# Binder notes: ArsC family reductase (Pseudomonadota)

The target is an ArsC family reductase from Pseudomonadota, and the binder is a 64-residue minibinder.

Target sequence: MIKLYGIKNCDTVKKSMNWLSDNNIKYQFHDYKKDGIDEEKLAEFIEKFGFEKLLNRKGTTWRQMTRDEQNKIIDNKSALELMRKKPSIIKRPIADLGSNQLIGFDIDEYQKSFCPNRN

Starting binder sequence: MLPDPERRRRIAELNIEIGILQGILDAHPDLFESGEDPAIKFVADILVERYRGDREERERLRRQ

Backbone model:
Amino acid sequence: MIKLYGIKNCDTVKKSMNWLSDNNIKYQFHDYKKDGIDEEKLAEFIEKFGFEKLLNRKGTTWRQMTRDEQNKIIDNKSALELMRKKPSIIKRPIADLGSNQLIGFDIDEYQKSFCPNRN
Amino acid sequence: MLPDPERRRRIAELNIEIGILQGILDAHPDLFESGEDPAIKFVADILVERYRGDREERERLRRQ
Repeated sequence: MIKLYGIKNCDTVKKSMNWLSDNNIKYQFHDYKKDGIDEEKLAEFIEKFGFEKLLNRKGTTWRQMTRDEQNKIIDNKSALELMRKKPSIIKRPIADLGSNQLIGFDIDEYQKSFCPNRN
Repeated sequence: MLPDPERRRRIAELNIEIGILQGILDAHPDLFESGEDPAIKFVADILVERYRGDREERERLRRQ
């Protein structure tokens, strides 16, 4: 079962959901904002991608922070603490296919991962 | 040393503006990441930069 992690009202998450539905791919959605995220799963994502890739620095949650607050986020541990407190700062969506995980929505990556024989 | 009355007045003004901006930003977290309406995104960017700037100014004034 494919799991899609994110925040329901985010445009990029909606694009991913629409793409999966349009291609008849079943998935289970996990809403960070509604249900939080399991700390073990979040730590797994941080270890796989690194905190720098997982932080949504272009979003408003990061940009609202003062420079002093931003400068405190220097490693996976400090980022994990921030992400638990402010789930909106986690890049989304994350598609978990079991053996592979995709961050964000890229049509080419999705086609390669979900439709490997549709070149 | 007692705080400068003008500095305290500016901090109070910042607190009001920060509170209003915080309320708007908390109510609409997905609007600021949407590409659906460039005008809304442009206004959202201005609000976020004002909010951040106000908080930084308040921090600086509080350290004086």

The structures and binding effects on this page are all computed predictions; none has been measured.

## Helix 2 along target Gln64 to Gln70

The first candidate carries Arg52Thr, in the binder's helix 2. The modeled complex suggests that this mutation loosens binding to the target compared with the starting design, which remains the incumbent. Arg52 lies against the target's Gln64 and Met65, and its side chain hydrogen-bonds to the backbone of Met65 and to Gln70. It does this despite sitting near the target's Arg67, another positive charge. The model gives no reliable placement for Thr52. A likely reason for the loss is size: threonine is much shorter than arginine and can hardly cover the same ground.

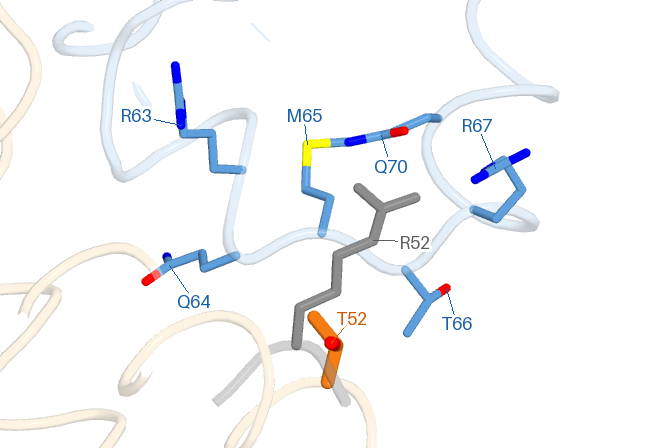
Close-up of Arg52Thr with target residues Gln64, Met65, Arg67 and Gln70; the old side chain is gray, the new one orange and the target's residues blue. In every panel, a dashed line is a polar contact in that particular model; the text follows the consensus of the predictions, so the two can differ.

The next candidate carries Tyr51Lys, one position earlier in helix 2. Taken on its own, the mutation appears to disfavor binding in the prediction, so the incumbent stays. Tyr51 rests against the target's Gln64, its only listed contact. Where Lys51 goes is uncertain in the model. Lysine gives up the flat aromatic ring for a flexible charged chain, which probably makes a poorer partner for Gln64.

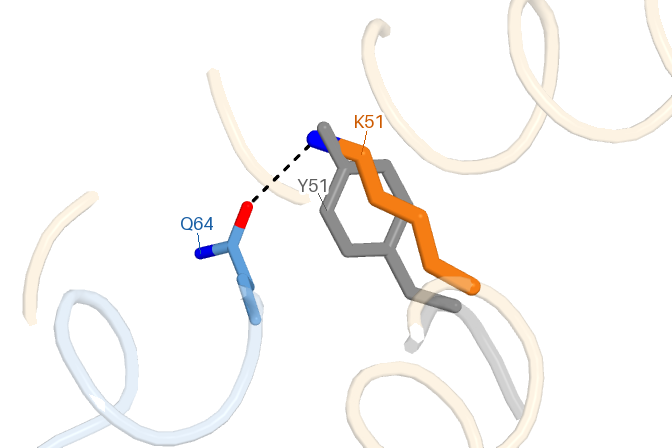
Close-up of Tyr51Lys with target residue Gln64.

Arg55Lys is the mutation in the following candidate, also in helix 2. Predicted binding affinity turns out higher than the incumbent's, and Lys55 is carried forward. The contacts at the site do not explain the gain, because they are the same before and after: a side-chain hydrogen bond to the backbone of the target's Gln64, contact with Thr66 and a salt bridge with Glu69. Lysine keeps the positive charge that Glu69 calls for. The differences lie elsewhere. The binder's Glu33 picks up side-chain hydrogen bonds to the backbone of the target's Thr60 and Thr61, while its Glu49 loses a salt bridge with the target's Arg63.

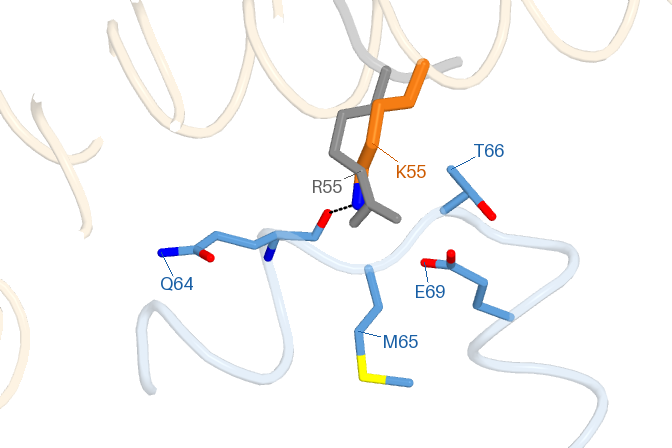
Close-up of Arg55Lys with target residues Gln64, Thr66 and Glu69.

## The loop near target Cys10 and Asp11, with both flanking helices

This candidate carries Ser34Thr, in the loop that joins the binder's two helices. With it, the binder may well bind the target less avidly than the incumbent, which is kept. Ser34 sits against the target's Cys10. Thr34 loses that contact and only grazes Asn9 and Asp11. The binder's Glu36 also moves away from Asp11. Threonine is bulkier than serine, and the extra size may be what disturbs this spot.

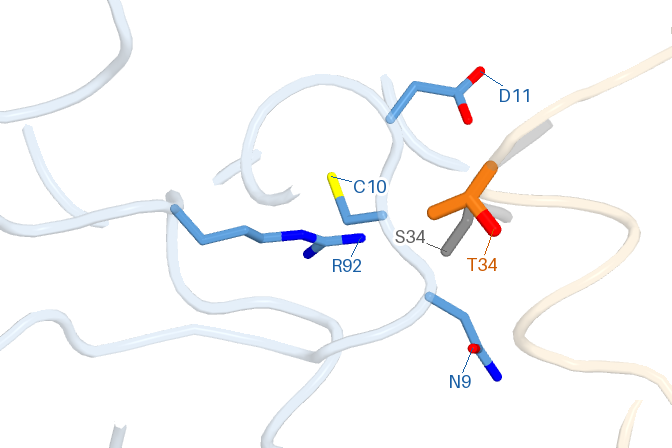
Close-up of Ser34Thr with target residues Asn9, Cys10 and Asp11.

The next candidate combines three mutations: Asp30His near the end of helix 1, and Val48Tyr and Arg52Gly in helix 2. The binder bearing them is predicted to engage the target far less tightly than the incumbent does, and none is kept. Before the change, Asp30 hydrogen-bonds to the target's Asn9 and pairs with Lys33, Val48 lies against Thr60, Arg63 and Gln64, and Arg52 covers Met65. None of the three new side chains is placed reliably. Glycine has no side chain with which to replace arginine's contact, a probable part of the loss, but the shares of the three mutations cannot be separated here.

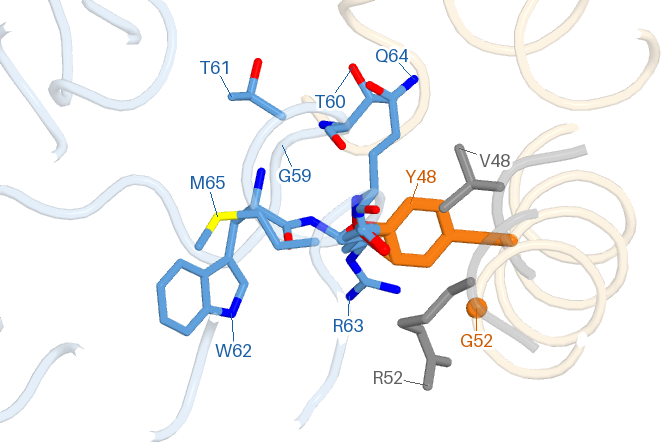
Close-up of Val48Tyr and Arg52Gly with target residues Thr60, Arg63, Gln64 and Met65.

Another triple follows: Leu25Phe and Pro29Phe in helix 1, and Ser34Asp in the loop. The modeled complex suggests that together they tighten binding to the target relative to the incumbent, and all three are carried forward. Phe25 keeps Leu25's contact with the target's Gln64. Pro29 has only a marginal contact with Lys33, whereas Phe29 lies against both Lys33 and Ser88. Asp34 keeps the contact with Cys10, adds a salt bridge with Arg92 and forms a backbone-to-backbone hydrogen bond with Asp11. The new negative charge facing Arg92 is a plausible contributor, though the gain belongs to the set.

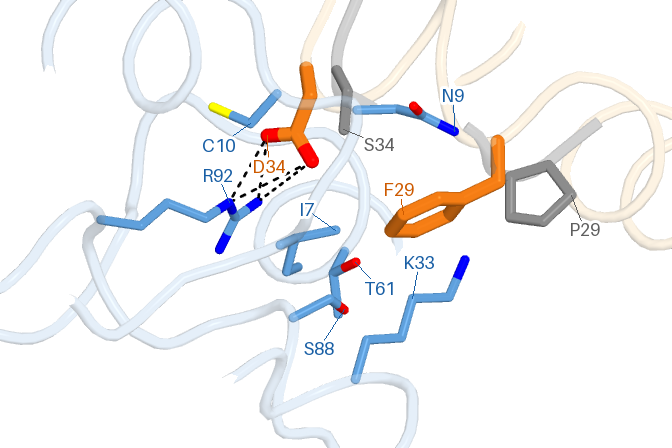
Close-up of Ser34Asp and Pro29Phe with target residues Cys10, Lys33, Ser88 and Arg92.

## From target Lys33 and Ser88 across to Arg63

The next candidate carries Phe29Glu in helix 1, Gly35Ser in the loop and Tyr51His in helix 2. Taken together, the mutations appear to be roughly binding-neutral in the prediction, and the incumbent stays. Glu29 exchanges the aromatic contact for a salt bridge with the target's Lys33 and a hydrogen bond to Ser88. Residue 35 stays at the margin of Asp11, and His51 hydrogen-bonds to Gln64 where Tyr51 lies against it. Elsewhere, the binder's Glu33 loses its salt bridge with the target's Arg92 and Lys55 loses the one with Glu69. New polar contacts may simply offset those losses.

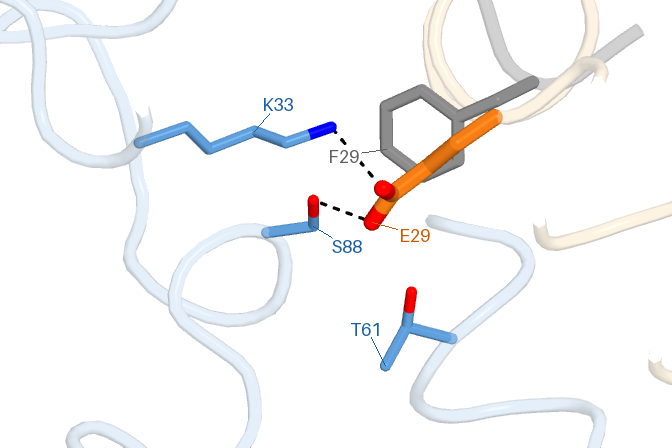
Close-up of Phe29Glu with target residues Lys33 and Ser88.

This candidate combines Gly35Ser and Glu36Asp, both in the loop, with Arg52Tyr in helix 2. Predicted binding affinity turns out much lower than the incumbent's, which is retained. Glu36 forms a salt bridge with the target's Lys15, and its backbone hydrogen-bonds to Asp11. Arg52 touches Met65 and Thr66, and its side chain hydrogen-bonds to the backbone of Arg63. The model places none of the replacements with confidence. Aspartate is shorter than glutamate and tyrosine lacks arginine's charge, so either change could hurt; the trial does not say which does.

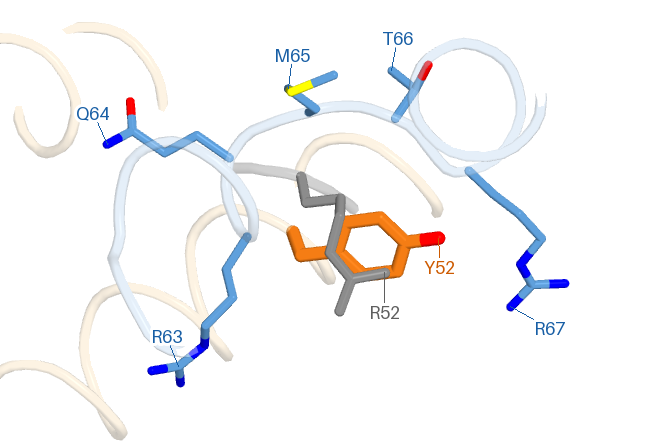
Close-up of Arg52Tyr with target residues Arg63, Met65, Thr66 and Arg67.

Phe25Leu in helix 1 comes next, together with Val48Glu and Glu49Lys in helix 2. With these mutations, the binder may well bind the target far less avidly, and the incumbent holds. Phe25 lies against the target's Gln64, Val48 against Thr60 and Arg63, and Glu49 is only at the edge of Arg63. The new side chains have no trustworthy positions. One possible factor is that Lys49 brings a positive charge towards the positive Arg63, but the three effects remain mixed.

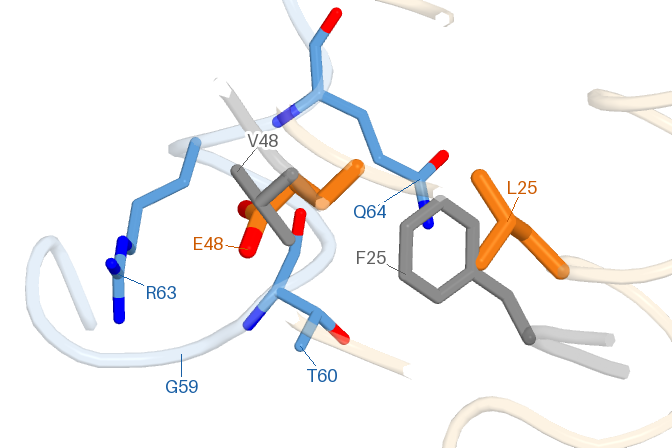
Close-up of Val48Glu and Phe25Leu with target residues Thr60, Arg63 and Gln64.

## The end of helix 1 by target Asn9 and Arg92

The next candidate carries Asp30His alone, near the end of helix 1. The binder bearing it is predicted to engage the target about as tightly as the incumbent does, and the incumbent is left unchanged. Asp30 both touches and hydrogen-bonds to the target's Asn9. His30 keeps the touch and loses the hydrogen bond, which suggests that this bond carries little weight. The result also makes Asp30His an unlikely main cause of the large loss seen when it is combined with Val48Tyr and Arg52Gly.

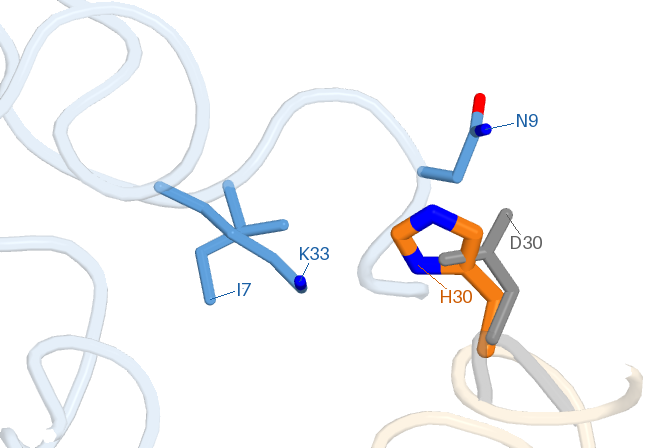
Close-up of Asp30His with target residues Asn9 and Lys33.

Three aromatic positions change in this candidate: Phe29Asp and Phe32Tyr in helix 1, and Tyr51Trp in helix 2. The modeled complex suggests that the set loosens binding to the target greatly relative to the incumbent, which stays. Phe29's contacts with the target's Lys33 and Ser88 disappear. Asp29 instead reaches Gly59, Thr60 and Thr61, Tyr32 gains a backbone hydrogen bond to Arg92, and Trp51 still lies against Gln64. The whole binder shifts on the target, and Asp30 loses Asn9. The tally of new polar contacts does not account for so poor a result, and no single mutation can be blamed.

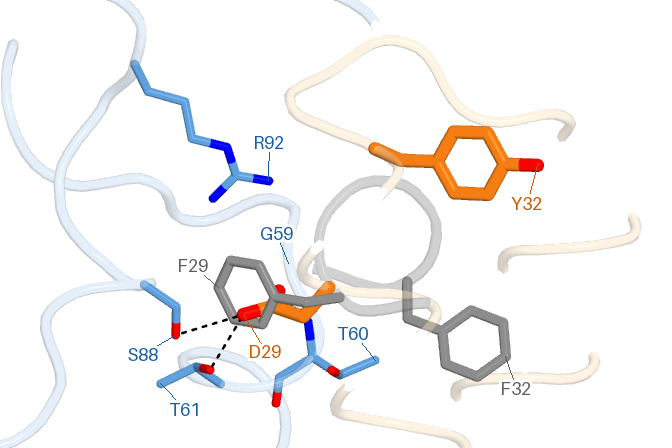
Close-up of Phe29Asp and Phe32Tyr, with the old binder laid onto the new pose and target residues Gly59, Thr60, Thr61, Ser88 and Arg92.

## Loop residue 35 and helix 1 residue 29

The following candidate carries only Gly35Ser, in the loop. Taken on its own, the mutation appears to be binding-neutral in the prediction, so the incumbent is unchanged. Gly35 and Ser35 alike sit at the fringe of the target's Asp11. Around them, the binder's Glu33 gains a backbone-to-backbone hydrogen bond with Thr60 and Asp34 gains a hydrogen bond to Asn56, while Asp34 loses its backbone bond with Asp11 and Glu56 its salt bridge with Arg67. These gains and losses may cancel. The harm in the earlier set with Glu36Asp and Arg52Tyr therefore probably comes from those two, singly or together.

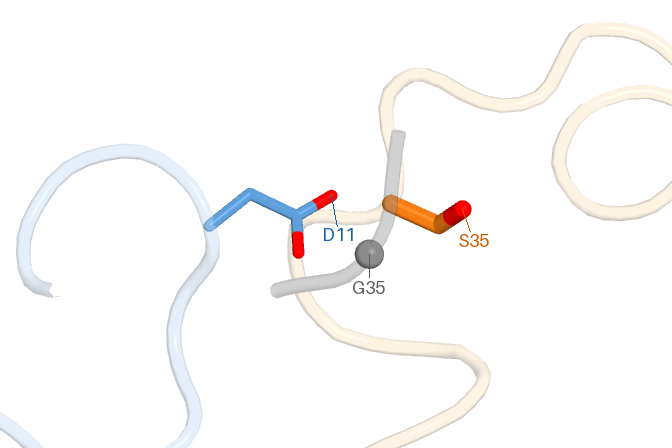
Close-up of Gly35Ser with target residue Asp11.

Phe29Pro, in helix 1, is the mutation in the next candidate, and it restores the residue of the starting design. Predicted binding affinity turns out lower than the incumbent's, and Phe29 stays. Phe29 lies against the target's Lys33 and Ser88; Pro29 makes only a glancing contact with Lys33. The smaller, non-aromatic side chain probably covers too little of the surface. Since this mutation is tested alone, it supports Phe29 as a real contributor to the earlier gain made with Phe25 and Asp34.

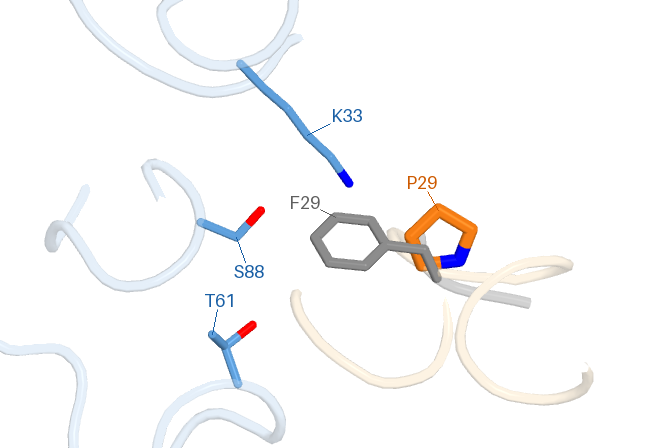
Close-up of Phe29Pro with target residues Lys33 and Ser88.

## Charged residues facing target Lys15 and Arg67

This candidate carries Glu36Ile in the loop, with Glu49Phe and Arg52Ile in helix 2. With all three, the binder may well bind the target far less avidly than the incumbent, which remains in place. Ile36 gives up the salt bridge with the target's Lys15. Phe49 finds no lasting partner on the target. Ile52 still touches Gln64, Met65 and Thr66 but loses the side-chain hydrogen bond to the backbone of Arg63. Replacing charged side chains with greasy ones probably costs polar pairing here, though the contribution of each is unresolved.

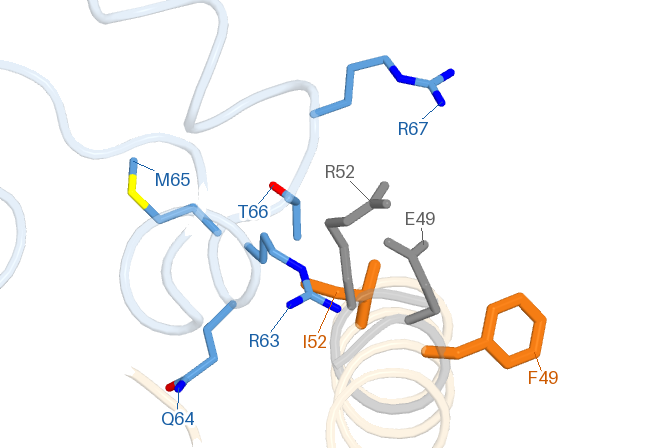
Close-up of Arg52Ile and Glu49Phe with target residues Arg63, Gln64, Met65 and Thr66.

The next candidate carries Glu56Leu, in helix 2. The binder bearing it is predicted to engage the target far less tightly than the incumbent does, and Glu56 is kept. Its side chain pairs with the target's Arg67 and hydrogen-bonds to that residue's backbone, while also touching Thr66. Leu56 keeps only the Thr66 contact. Leucine has no charge to offer Arg67, which is the likeliest reason for so large a loss from a single mutation.

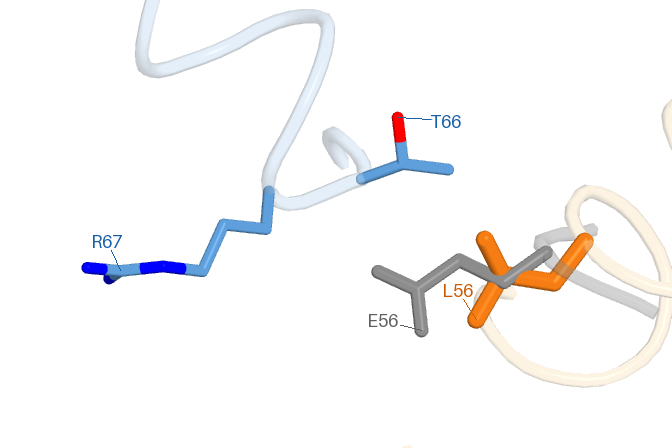
Close-up of Glu56Leu with target residues Thr66 and Arg67.

## Residues 33 and 35 by target Thr60 and Asp11

Gly35Ala, in the loop, is the mutation in this candidate. The modeled complex suggests that it tightens binding to the target relative to the incumbent, and Ala35 is carried forward. Ala35 itself has no lasting contact with the target. Nearby, the binder's Glu33 gains a backbone-to-backbone hydrogen bond with Thr60 and Asp34 gains a hydrogen bond to Asn56, while Glu36 loses its backbone hydrogen bond to Asp11. Ser35 brings the same two gains without a predicted benefit, so the contacts do not explain why alanine does better.

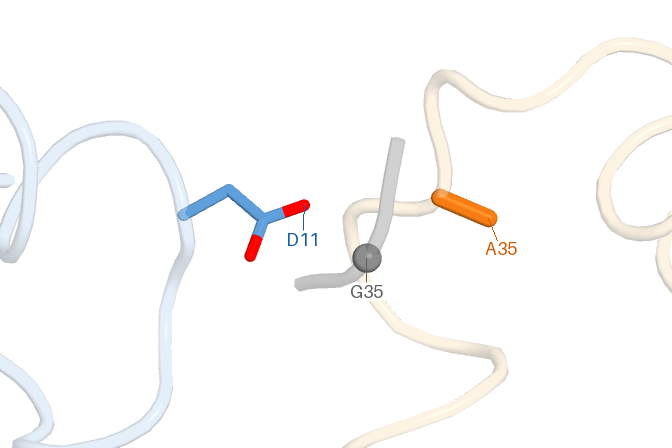
Close-up of Gly35Ala with target residue Asp11.

The next candidate carries Glu33Ala, in helix 1. Taken on its own, it appears to disfavor binding in the prediction, and the incumbent stands. Glu33 forms a salt bridge with the target's Arg92, hydrogen-bonds to Thr60 and Thr61, and touches Gly59. Ala33 leaves only faint contact with Cys10 and Arg92. The loss fits the removal of a charged, hydrogen-bonding side chain.

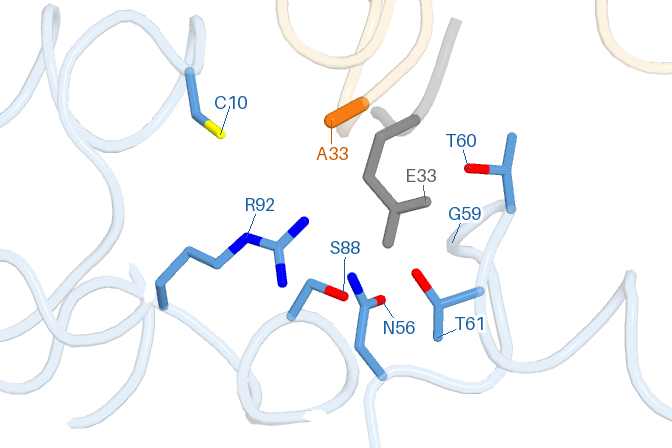
Close-up of Glu33Ala with target residues Gly59, Thr60, Thr61 and Arg92.

## The best design

The best design is the incumbent with Ala35. It differs from the start by Leu25Phe, Pro29Phe, Ser34Asp, Gly35Ala and Arg55Lys, and is predicted to bind far better than the starting design.

Final binder sequence: MLPDPERRRRIAELNIEIGILQGIFDAHFDLFEDAEDPAIKFVADILVERYRGDKEERERLRRQ

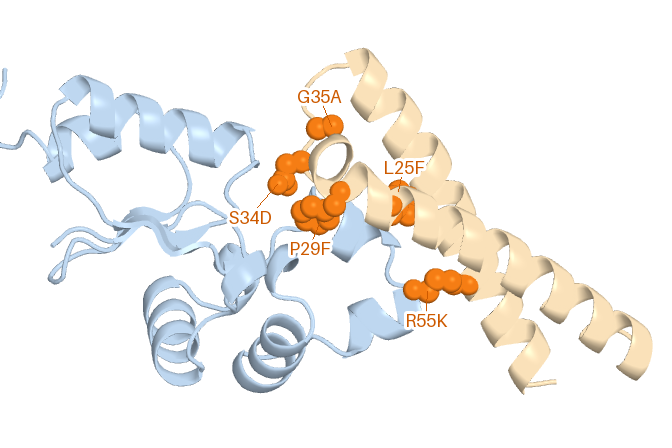
The whole final complex, with the target pale blue, the binder pale orange and the side chains that differ from the start shown as orange spheres.

## What this target wants from a binder

The predictions favor negative side chains opposite the target's arginines. The clearest cases are binder Glu56 at Arg67 and Glu33 at Arg92, Thr60 and Thr61, since each weakens binding when replaced alone. Asp34, also facing Arg92, arrives in a favorable set, and threonine at that position is disfavored.

In helix 2, position 52 favors a long, positive arginine across Met65 and Thr66: threonine alone is worse, and glycine, tyrosine and isoleucine all appear in much weaker sets. Position 55 favors lysine, which pairs with Glu69. Position 51 favors tyrosine over lysine against Gln64; histidine is tolerated within a neutral set.

In helix 1, position 29 favors phenylalanine over proline beside Lys33 and Ser88, and glutamate may also serve. Position 30 accepts aspartate or histidine. In the loop, position 35 favors alanine, with glycine and serine about equal behind it.

The evidence is less certain for Val48 and Glu36, whose replacements are tested only in sets that fare much worse. Keeping both is the cautious choice. Above all, the predictions advise against trading the charged side chains at 33, 52 and 56 for small or greasy ones.